# Designing a nanobody against a PemK/MazF family toxin

The target was a type II toxin-antitoxin system PemK/MazF family toxin from Thermodesulfobacteriota.

Target sequence: MYSRGAVFFDDNFRYLNTPGETGEKILILINTPKSDDHLILVKTTSQQHSKPQLPGCIDSHHKIFYMPVGSDILSKNTWIQLDDHFLFQQQHAAKVFKHLGNLKPKTIKNIVDCFLLHNEDDLSPIIKNMILPPVSQGIQALAAKFNNKR

Starting nanobody, numbered sequentially along the chain: QVQLQESGGGLVQPGGSLRLSCAASGFTVSRYVVGWFRQAPGKEREFVAASDWRRGSTNYADSVKGRFTISTDNAKNTVYLQMNSLNSGDTAVYYCAAVEGGAPYGALEASALYWGQGTQVTVSS

Here is the predicted structure of the unmutated complex.
């Protein structure tokens, strides 16, 4: 079962139509998919020329979230590249990705908030609905509570 | 509502040319990875070409390199596939597909959210 904050490894990740990025990538799941939904992933790098002074969401056009070593489960300083996202069908991901673990709930919440801060106006409603927690989840739970109070 | 509609298929003689169109509505093609696939009878669907306008890159299947060109007309929100030097191996139903966001190489078909219904290309003497 896939959940937001899952960390995956792909040993043969490539950009379509780009000769540059081939090889190993760590990917972070930013949605909790329903059975038919795609996985929505962001990529990371541990190779960066400059180090931000503070961890977290970088307020710049580069759309970066900085996760220093020791702040979560990854063993290297990690830059989460929020300028792009990638969609995979769940059955394809099951064949290709190795699950490494899950980020702490606060970490993934901060990453998703940062992603939306930078990208929400550019996302289709379909993608937004897959990333945002369902607004109706709280409403459905509340409705169930009222129905059970008899 | 997102829709993709292919057109421009038909019957053509070997060595001839066709231009396929993929008209999009409900999204802007320059913000998506848009690609072409084809399926011949009795065969698996195969990748033909894709353009990633955000990253300024294109890719072609080896079997069509140098003969096919993908392009776009942003004013018409339409992606084109110019097919030259056609041969019998190009006979297929051609589909366009679109991915919001990036699409890893080799996974475009699995990443696509939107598909057209296809247009038939037949290369016959």
């Amino acid at each position: 079962m896939y959940s937001r904050g899952a960390v995956f490894f792909d040993d043969n990740f490539r950009y379509l139509n780009t000769p540059g990025e081939t090889g190993e990538k760590i990917l972070i799941l930013i949605n909790t998919p329903k059975s038919d939904d795609h996985l929505i992933l962001v990529k990371t790098t541990s190779q960066q020329h400059s180090k931000p002074q503070l961890p977290g969401c970088i307020d710049s056009h580069h759309k970066i979230f900085y996760m220093p070593v020791g702040s979560d489960i990854l063993s290297k300083n990690t830059w989460i590249q929020l300028d792009d996202h990638f969609l995979f069908q769940q059955q394809h991901a099951a064949k290709v990705f190795k699950h490494l673990g899950n980020l702490k709930p606060k970490t993934i919440k901060n990453i998703v908030d940062c992603f939306l801060l930078h990208n929400e106006d550019d996302l289709s409603p379909i993608i937004k609905n897959m990333i945002l927690p369902p607004v109706s989840q709280g409403i459905q739970a509340l409705a169930a509570k009222f129905n059970n109070k008899r | 509502q997102v829709q993709l509609q292919e057109s421009g298929g038909g019957l053509v003689q070997p060595g001839g040319s066709l231009r396929l169109s993929c008209a999009a509505s409900g999204f802007t093609v320059s913000r998506y990875v848009v690609g072409w696939f084809r399926q011949a009878p009795g065969k698996e669907r195969e990748f033909v070409a894709a353009s990633d306008w955000r990253r300024g890159s294109t890719n072609y299947a080896d079997s069509v390199k140098g003969r096919f060109t993908i392009s776009t007309d942003n004013a018409k929100n339409t992606v084109y596939l110019q097919m030259n030097s056609l041969n019998s191996g190009d006979t297929a139903v051609y589909y366009c597909a679109a991915v919001e966001g990036g699409a890893p190489y080799g996974a475009l078909e699995a990443s696509a959210l939107y598909w057209g219904q296809g247009t038939q290309v037949t290369v016959s003497s």

Every structure and binding outcome we will discuss was computed, not measured.

## R54K and P104T

Our first mutant combined R54K in CDR2 with P104T in CDR3. R54 had no lasting contact with the target, while P104 rested against target F13, F86 and F88.

In the prediction, this pair seemed to help binding, and it became the incumbent. T104 kept the aromatic contacts and also reached target R14, while K54 stayed unengaged. That suggested threonine's compact, branched side chain suited the patch, although neither substitution was tested alone.

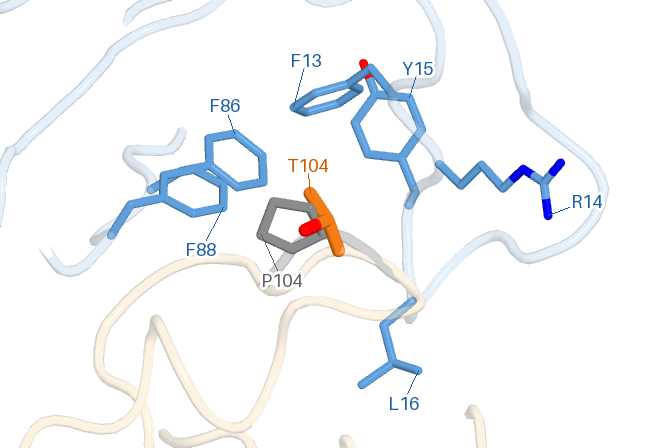
P104T beside target F13, R14, F86 and F88, with the old side chain gray, the new one orange and target residues blue. Dashes in these pictures mark polar contacts in a single prediction; some don't hold up in repeat predictions, and the text doesn't count them.

## T104S, Y105K and S111R

Next came T104S, Y105K and S111R, all in CDR3. T104 sat on that aromatic patch, Y105 lay against target R14 and paired with its backbone, and S111 hydrogen-bonded to the backbone of target L87.

For predicted binding, this was a long step backward from the incumbent. No reliable pose emerged. Losing threonine's methyl group, or putting lysine beside an arginine, could have contributed.

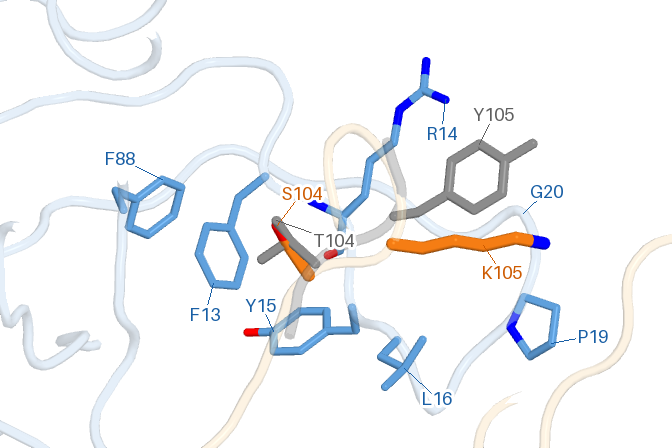
T104S and Y105K near target F13, R14, L16 and F88.

## V33I, G102A and A103T

This mutant paired V33I in CDR1 with G102A and A103T in CDR3. V33 only grazed target L16. The G102 backbone bonded to target D84 and H85, and A103 met target L16 through both packing and backbone pairing.

The computed verdict was a gain, and all three substitutions were carried forward. I33 now packed against target L16. A102 traded the D84 bond for backbone pairing with target L87, kept H85, and leaned on F86. T103 still touched target L16 but lost the backbone bond. Added nonpolar contact plausibly outweighed the losses, which included binder N59 on target L16 and binder A107 on target H92.

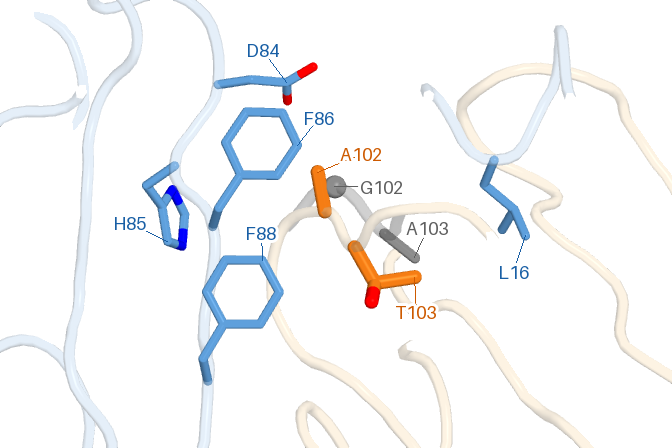
G102A and A103T with target L16, D84, H85 and F86.

## R55K and A107Y

We then came to R55K and A107Y. Binder R55 formed a salt bridge with target D84, and A107 sat against target F88.

Incorporating these was predicted to reduce affinity sharply. Yet K55 kept the bridge, and Y107 hydrogen-bonded to target D10 while packing on D10, F88, V96 and F97. The cost appeared nearby: binder T104 left target F88, and binder A110 lost target H38 and H92. The large ring may have won its contacts by displacing the rest of the loop.

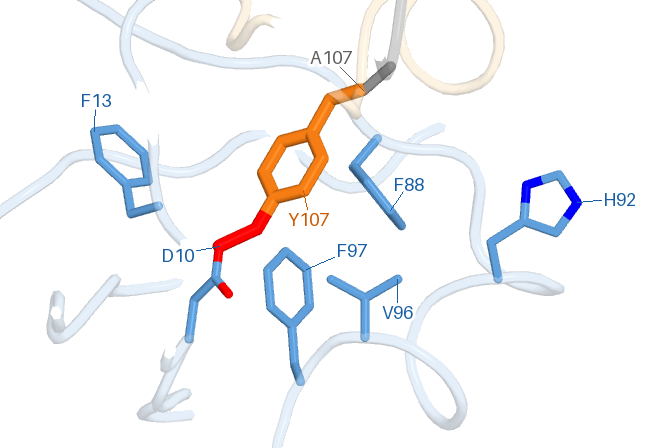
A107Y among target D10, F88, V96 and F97.

## R31V and Y105I

Here the substitutions were R31V and Y105I. In CDR1, R31 made a salt bridge with target D122. Y105 paired with the backbone of target R14 and packed on R14 and P19.

In silico, affinity was expected to fall a long way. V31 could not maintain the bridge. I105 kept the old contacts and added target Y15 and L16, but binder T104 came off target F86 and F88. Again, new contacts apparently failed to pay for those lost.

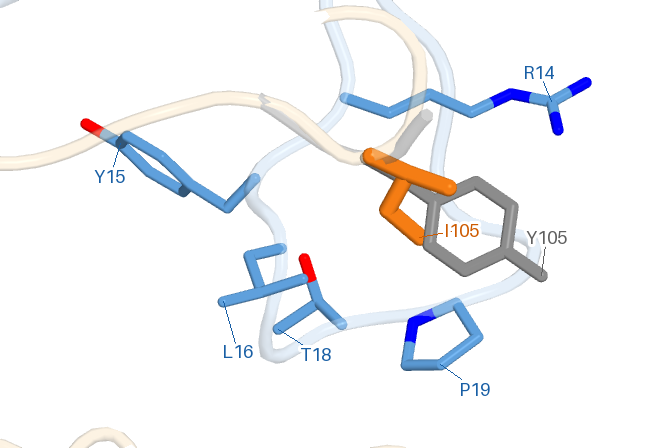
Y105I alongside target R14, Y15, L16 and P19.

## R31K, D52N and E100K

R31K, D52N and E100K came together. R31 bridged to target D122, and D52 brushed target L16. E100 hydrogen-bonded to the side chain and backbone of target S124 and packed on S124 and I127.

Predicted binding afterward was greatly reduced, with no dependable placement of the nanobody. E100K was a natural suspect, since lysine cannot accept hydrogen bonds as a carboxylate does, but it was not isolated.

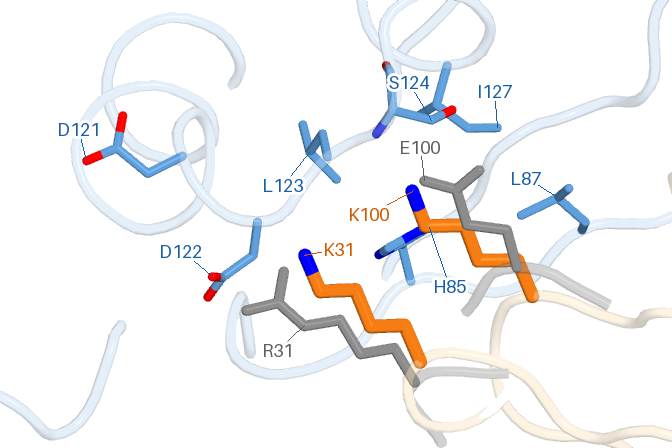
E100K and R31K, laid onto the earlier design's pose, near target D122, S124 and I127.

## G101L and Y114F

The next mutant carried G101L and Y114F. G101 made only glancing contact with target H85, and Y114 rested on target I126.

These seemed to hurt modelled binding badly, and the complex had no well-defined arrangement. Phenylalanine preserves the ring, so the likelier trouble was leucine, at a position that may need glycine's small size or flexibility.

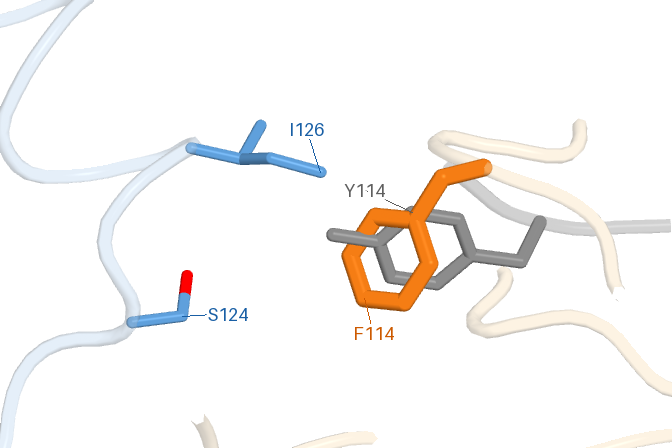
Y114F next to target S124 and I126.

## S57R and S111N

Now consider S57R and S111N. S57, in CDR2, lightly touched target N17, while S111 bonded to the backbone of target L87.

In terms of predicted binding, the mutant fell far behind the incumbent. Its pose was too uncertain to interpret. Both replacements were larger than serine, so crowding at either site was possible.

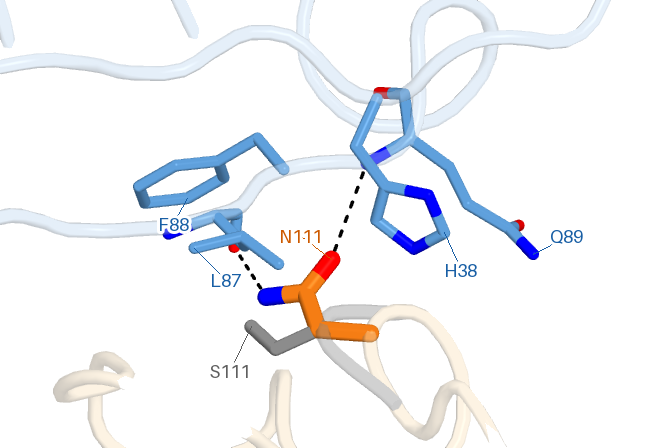
S111N beside target H38, L87, F88 and Q89.

## S111N and Y114G

S111N appeared again, this time with Y114G. The original residues supplied the bond to target L87 and the packing against target I126.

The computed verdict was a heavy loss, without a trustworthy pose. Glycine removed the ring that had covered target I126. The recurrence of S111N also hinted that asparagine was a poor stand-in for serine.

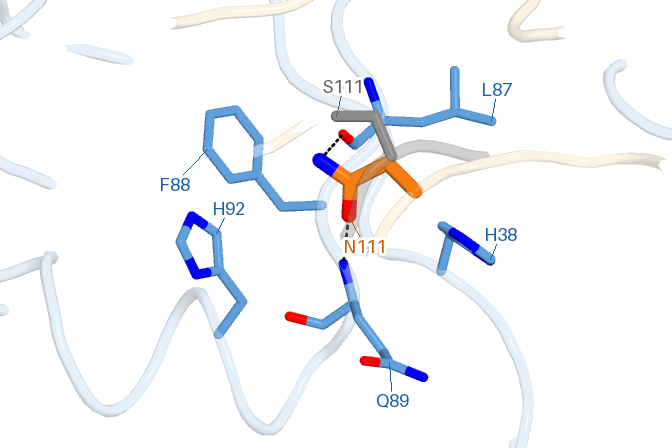
S111N with target H38, L87, Q89 and H92.

## Y32Q, S111G and L113Q

This mutant contained Y32Q, S111G and L113Q. Y32 skimmed target S124, S111 bonded to target L87, and L113 nestled against target H38, L87 and I127.

Together they were expected to cut affinity severely, and no binding mode stood out. Removing serine's hydroxyl and putting a polar amide against a largely nonpolar patch were both credible causes.

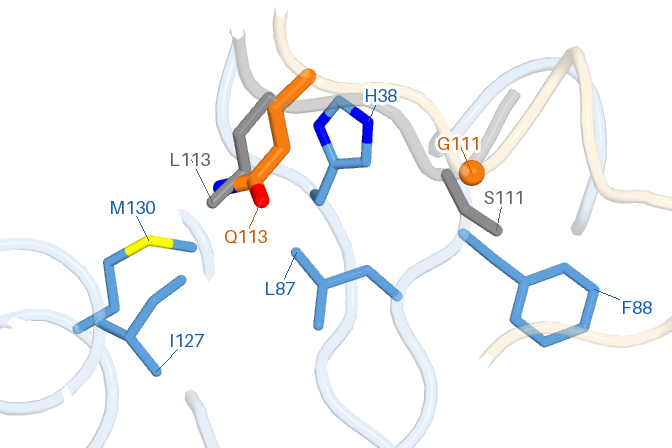
L113Q and S111G around target H38, L87 and I127.

## R31K and T104Y

Next were R31K and T104Y. R31 paired with target D122, and T104 contacted target F13, R14, F86 and F88.

In silico, the pair looked set to lower affinity substantially. Y104 touched the same residues as threonine, so its bulk brought no new partners. K31 lost the salt bridge despite keeping the charge, and binder L113 slipped off target I127. Lysine's shorter reach or strain around the tyrosine could have been responsible.

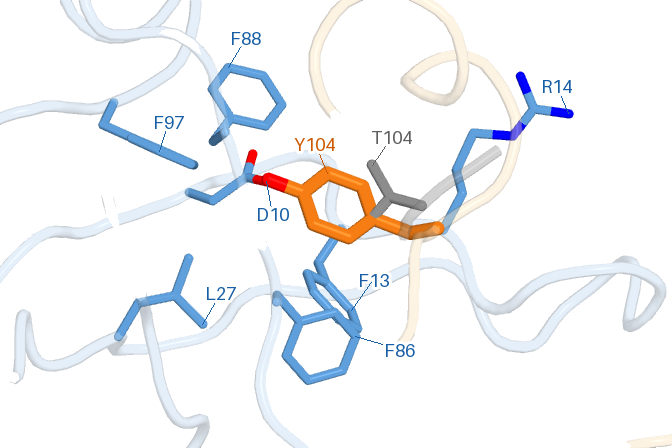
T104Y against target F13, R14, F86 and F88.

## R55N and G101N

We turned to R55N and G101N. R55 held the salt bridge to target D84, and G101 sat at the edge of target H85.

Modelled binding dropped steeply, and the nanobody found no convincing position. Neutral asparagine could not form the bridge, and position 101 had again been given a side chain it might not accommodate.

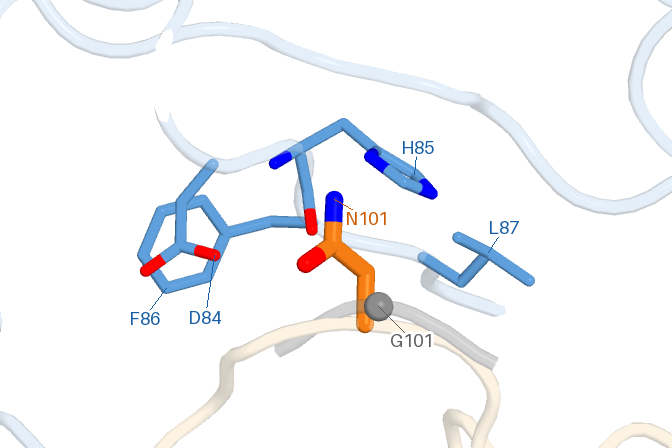
G101N, laid onto the earlier design's pose, near target D84, H85, F86 and L87.

## E109L and A110S

Then came E109L and A110S. E109 just reached target Q89. A110 bonded through its backbone to target H38 and Q89 and packed on H92.

These seemed not to matter much for predicted binding, so the incumbent stayed. L109 made no persistent contact, while S110 kept alanine's interactions and added a hydrogen bond to the backbone of target Q89. That bond may have merely replaced one to water.

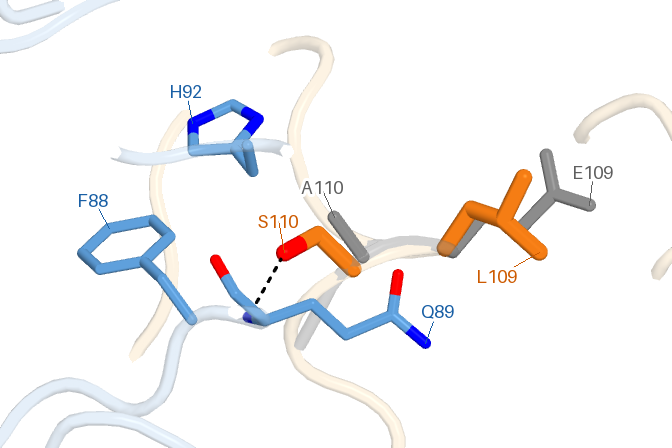
A110S and E109L beside target F88, Q89 and H92.

## A102Y, T104Y and A112S

This mutant combined A102Y, T104Y and A112S. A102 paired with the backbone of target H85 and L87 and touched F86. T104 occupied the aromatic patch, and the A112 backbone bonded to target H38.

For predicted binding, it was a major retreat from the incumbent. The pose was unresolved, but tyrosines in place of small, closely fitted residues probably overfilled the interface.

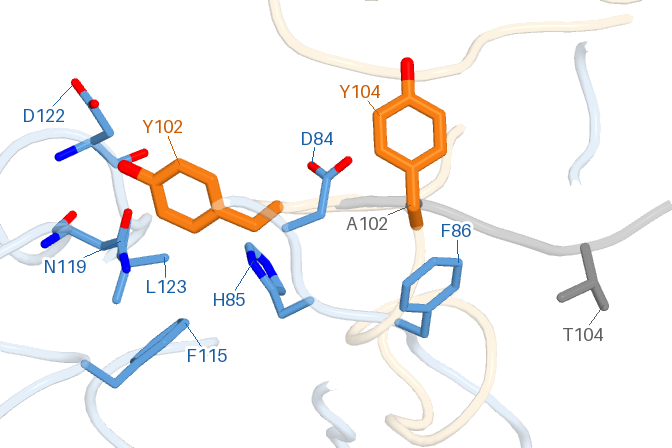
T104Y and A102Y, laid onto the earlier design's pose, near target D84, H85, F86 and D122.

## G101I and L113F

Here we had G101I and L113F. G101 grazed target H85, and L113 fitted against target H38, L87 and I127.

The verdict from the prediction was a large loss, with no reliable complex. Like leucine and asparagine, isoleucine may have been too much for position 101, and a rigid ring at 113 could have compounded the problem.

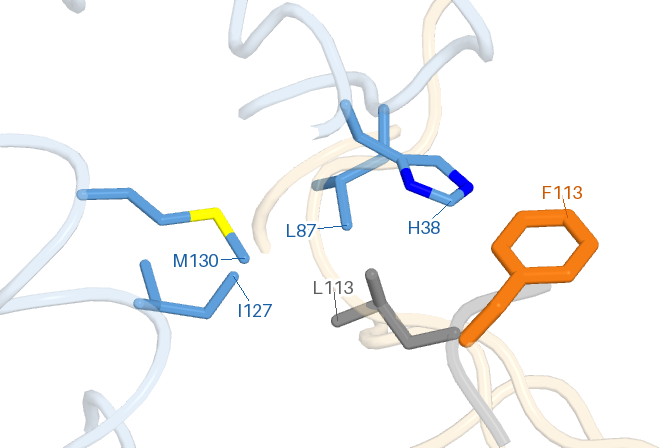
L113F, laid onto the earlier design's pose, with target H38, L87, I127 and M130.

## Y105H and A107G

The next pair was Y105H and A107G. Y105 packed on target R14 and P19 and paired with the R14 backbone, while A107 touched target F88.

Incorporating them was predicted to boost affinity, and this mutant became the incumbent. H105 gave up target P19 but kept the R14 contacts and added a hydrogen bond to that residue. G107 only brushed target F88 and H92, and binder T103 regained its backbone bond with target L16. The new bond, a more accommodating loop, or both may have helped.

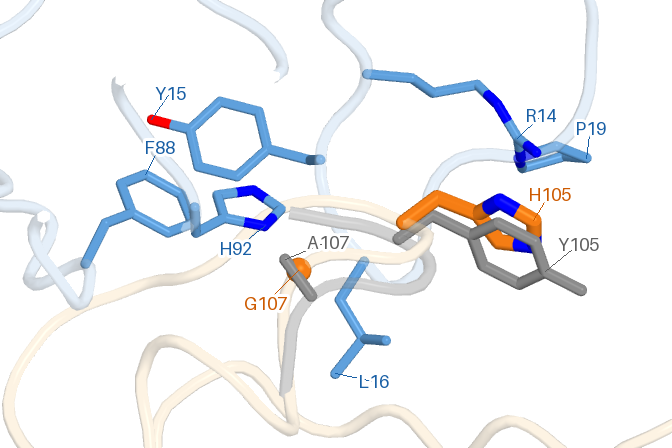
Y105H and A107G with target R14, L16, P19, F88 and H92.

## K54R, V99T and H105Y

This mutant introduced K54R, V99T and H105Y. Neither K54 nor V99 engaged the target consistently, while H105 hydrogen-bonded to target R14 and packed against it.

In silico, affinity was expected to drop markedly. R54 remained unengaged, and T99 merely grazed target L87. Y105 kept the backbone pairing and packed on target R14 and L16, but lost histidine's extra bond. Since R54 and Y105 had served in earlier incumbents, the contacts did not explain the size of the drop.

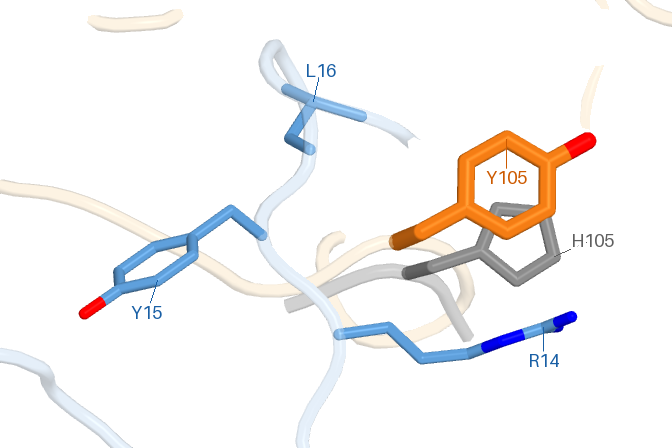
H105Y beside target R14, Y15 and L16.

## What this target wants from a binder

The best design was the Y105H and A107G mutant, which also carried V33I, R54K, G102A, A103T and P104T. It had a confidently modelled interface and was predicted to bind far better than the starting nanobody.

Its sequence: QVQLQESGGGLVQPGGSLRLSCAASGFTVSRYIVGWFRQAPGKEREFVAASDWKRGSTNYADSVKGRFTISTDNAKNTVYLQMNSLNSGDTAVYYCAAVEGATTHGGLEASALYWGQGTQVTVSS

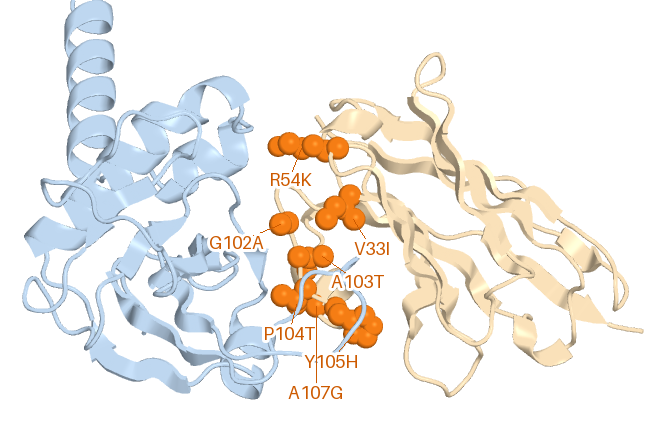
The whole final complex, with the target pale blue, the binder pale orange and side chains that differ from the start as orange spheres.

The predictions favored a close-fitting CDR3 with compact residues: glycine at 101, alanine at 102, threonine at 104 against target F13, F86 and F88, and glycine or alanine at 107. The backbone of binder residues 102, 103, 105, 110 and 112 bonded to target H85, L16, R14, Q89 and H38. Nonpolar contact came from binder I33 and T103 on target L16, L113 on target L87, and Y114 on target I126.

The favored polar partners were binder R55 for target D84, E100 for target S124, H105 for target R14, and S111 for the backbone of target L87. Binder R31 also looked worth keeping, although its bridge to target D122 was not evident in the final model.

The predictions argued against side chains at 101, tyrosine at 102, 104 or 107, charge reversal at 100, and replacing S111. Because substitutions always came in groups, these were patterns rather than single-residue rules. Across them, preserving the fit of the whole loop appeared to matter more than adding contacts at any one position.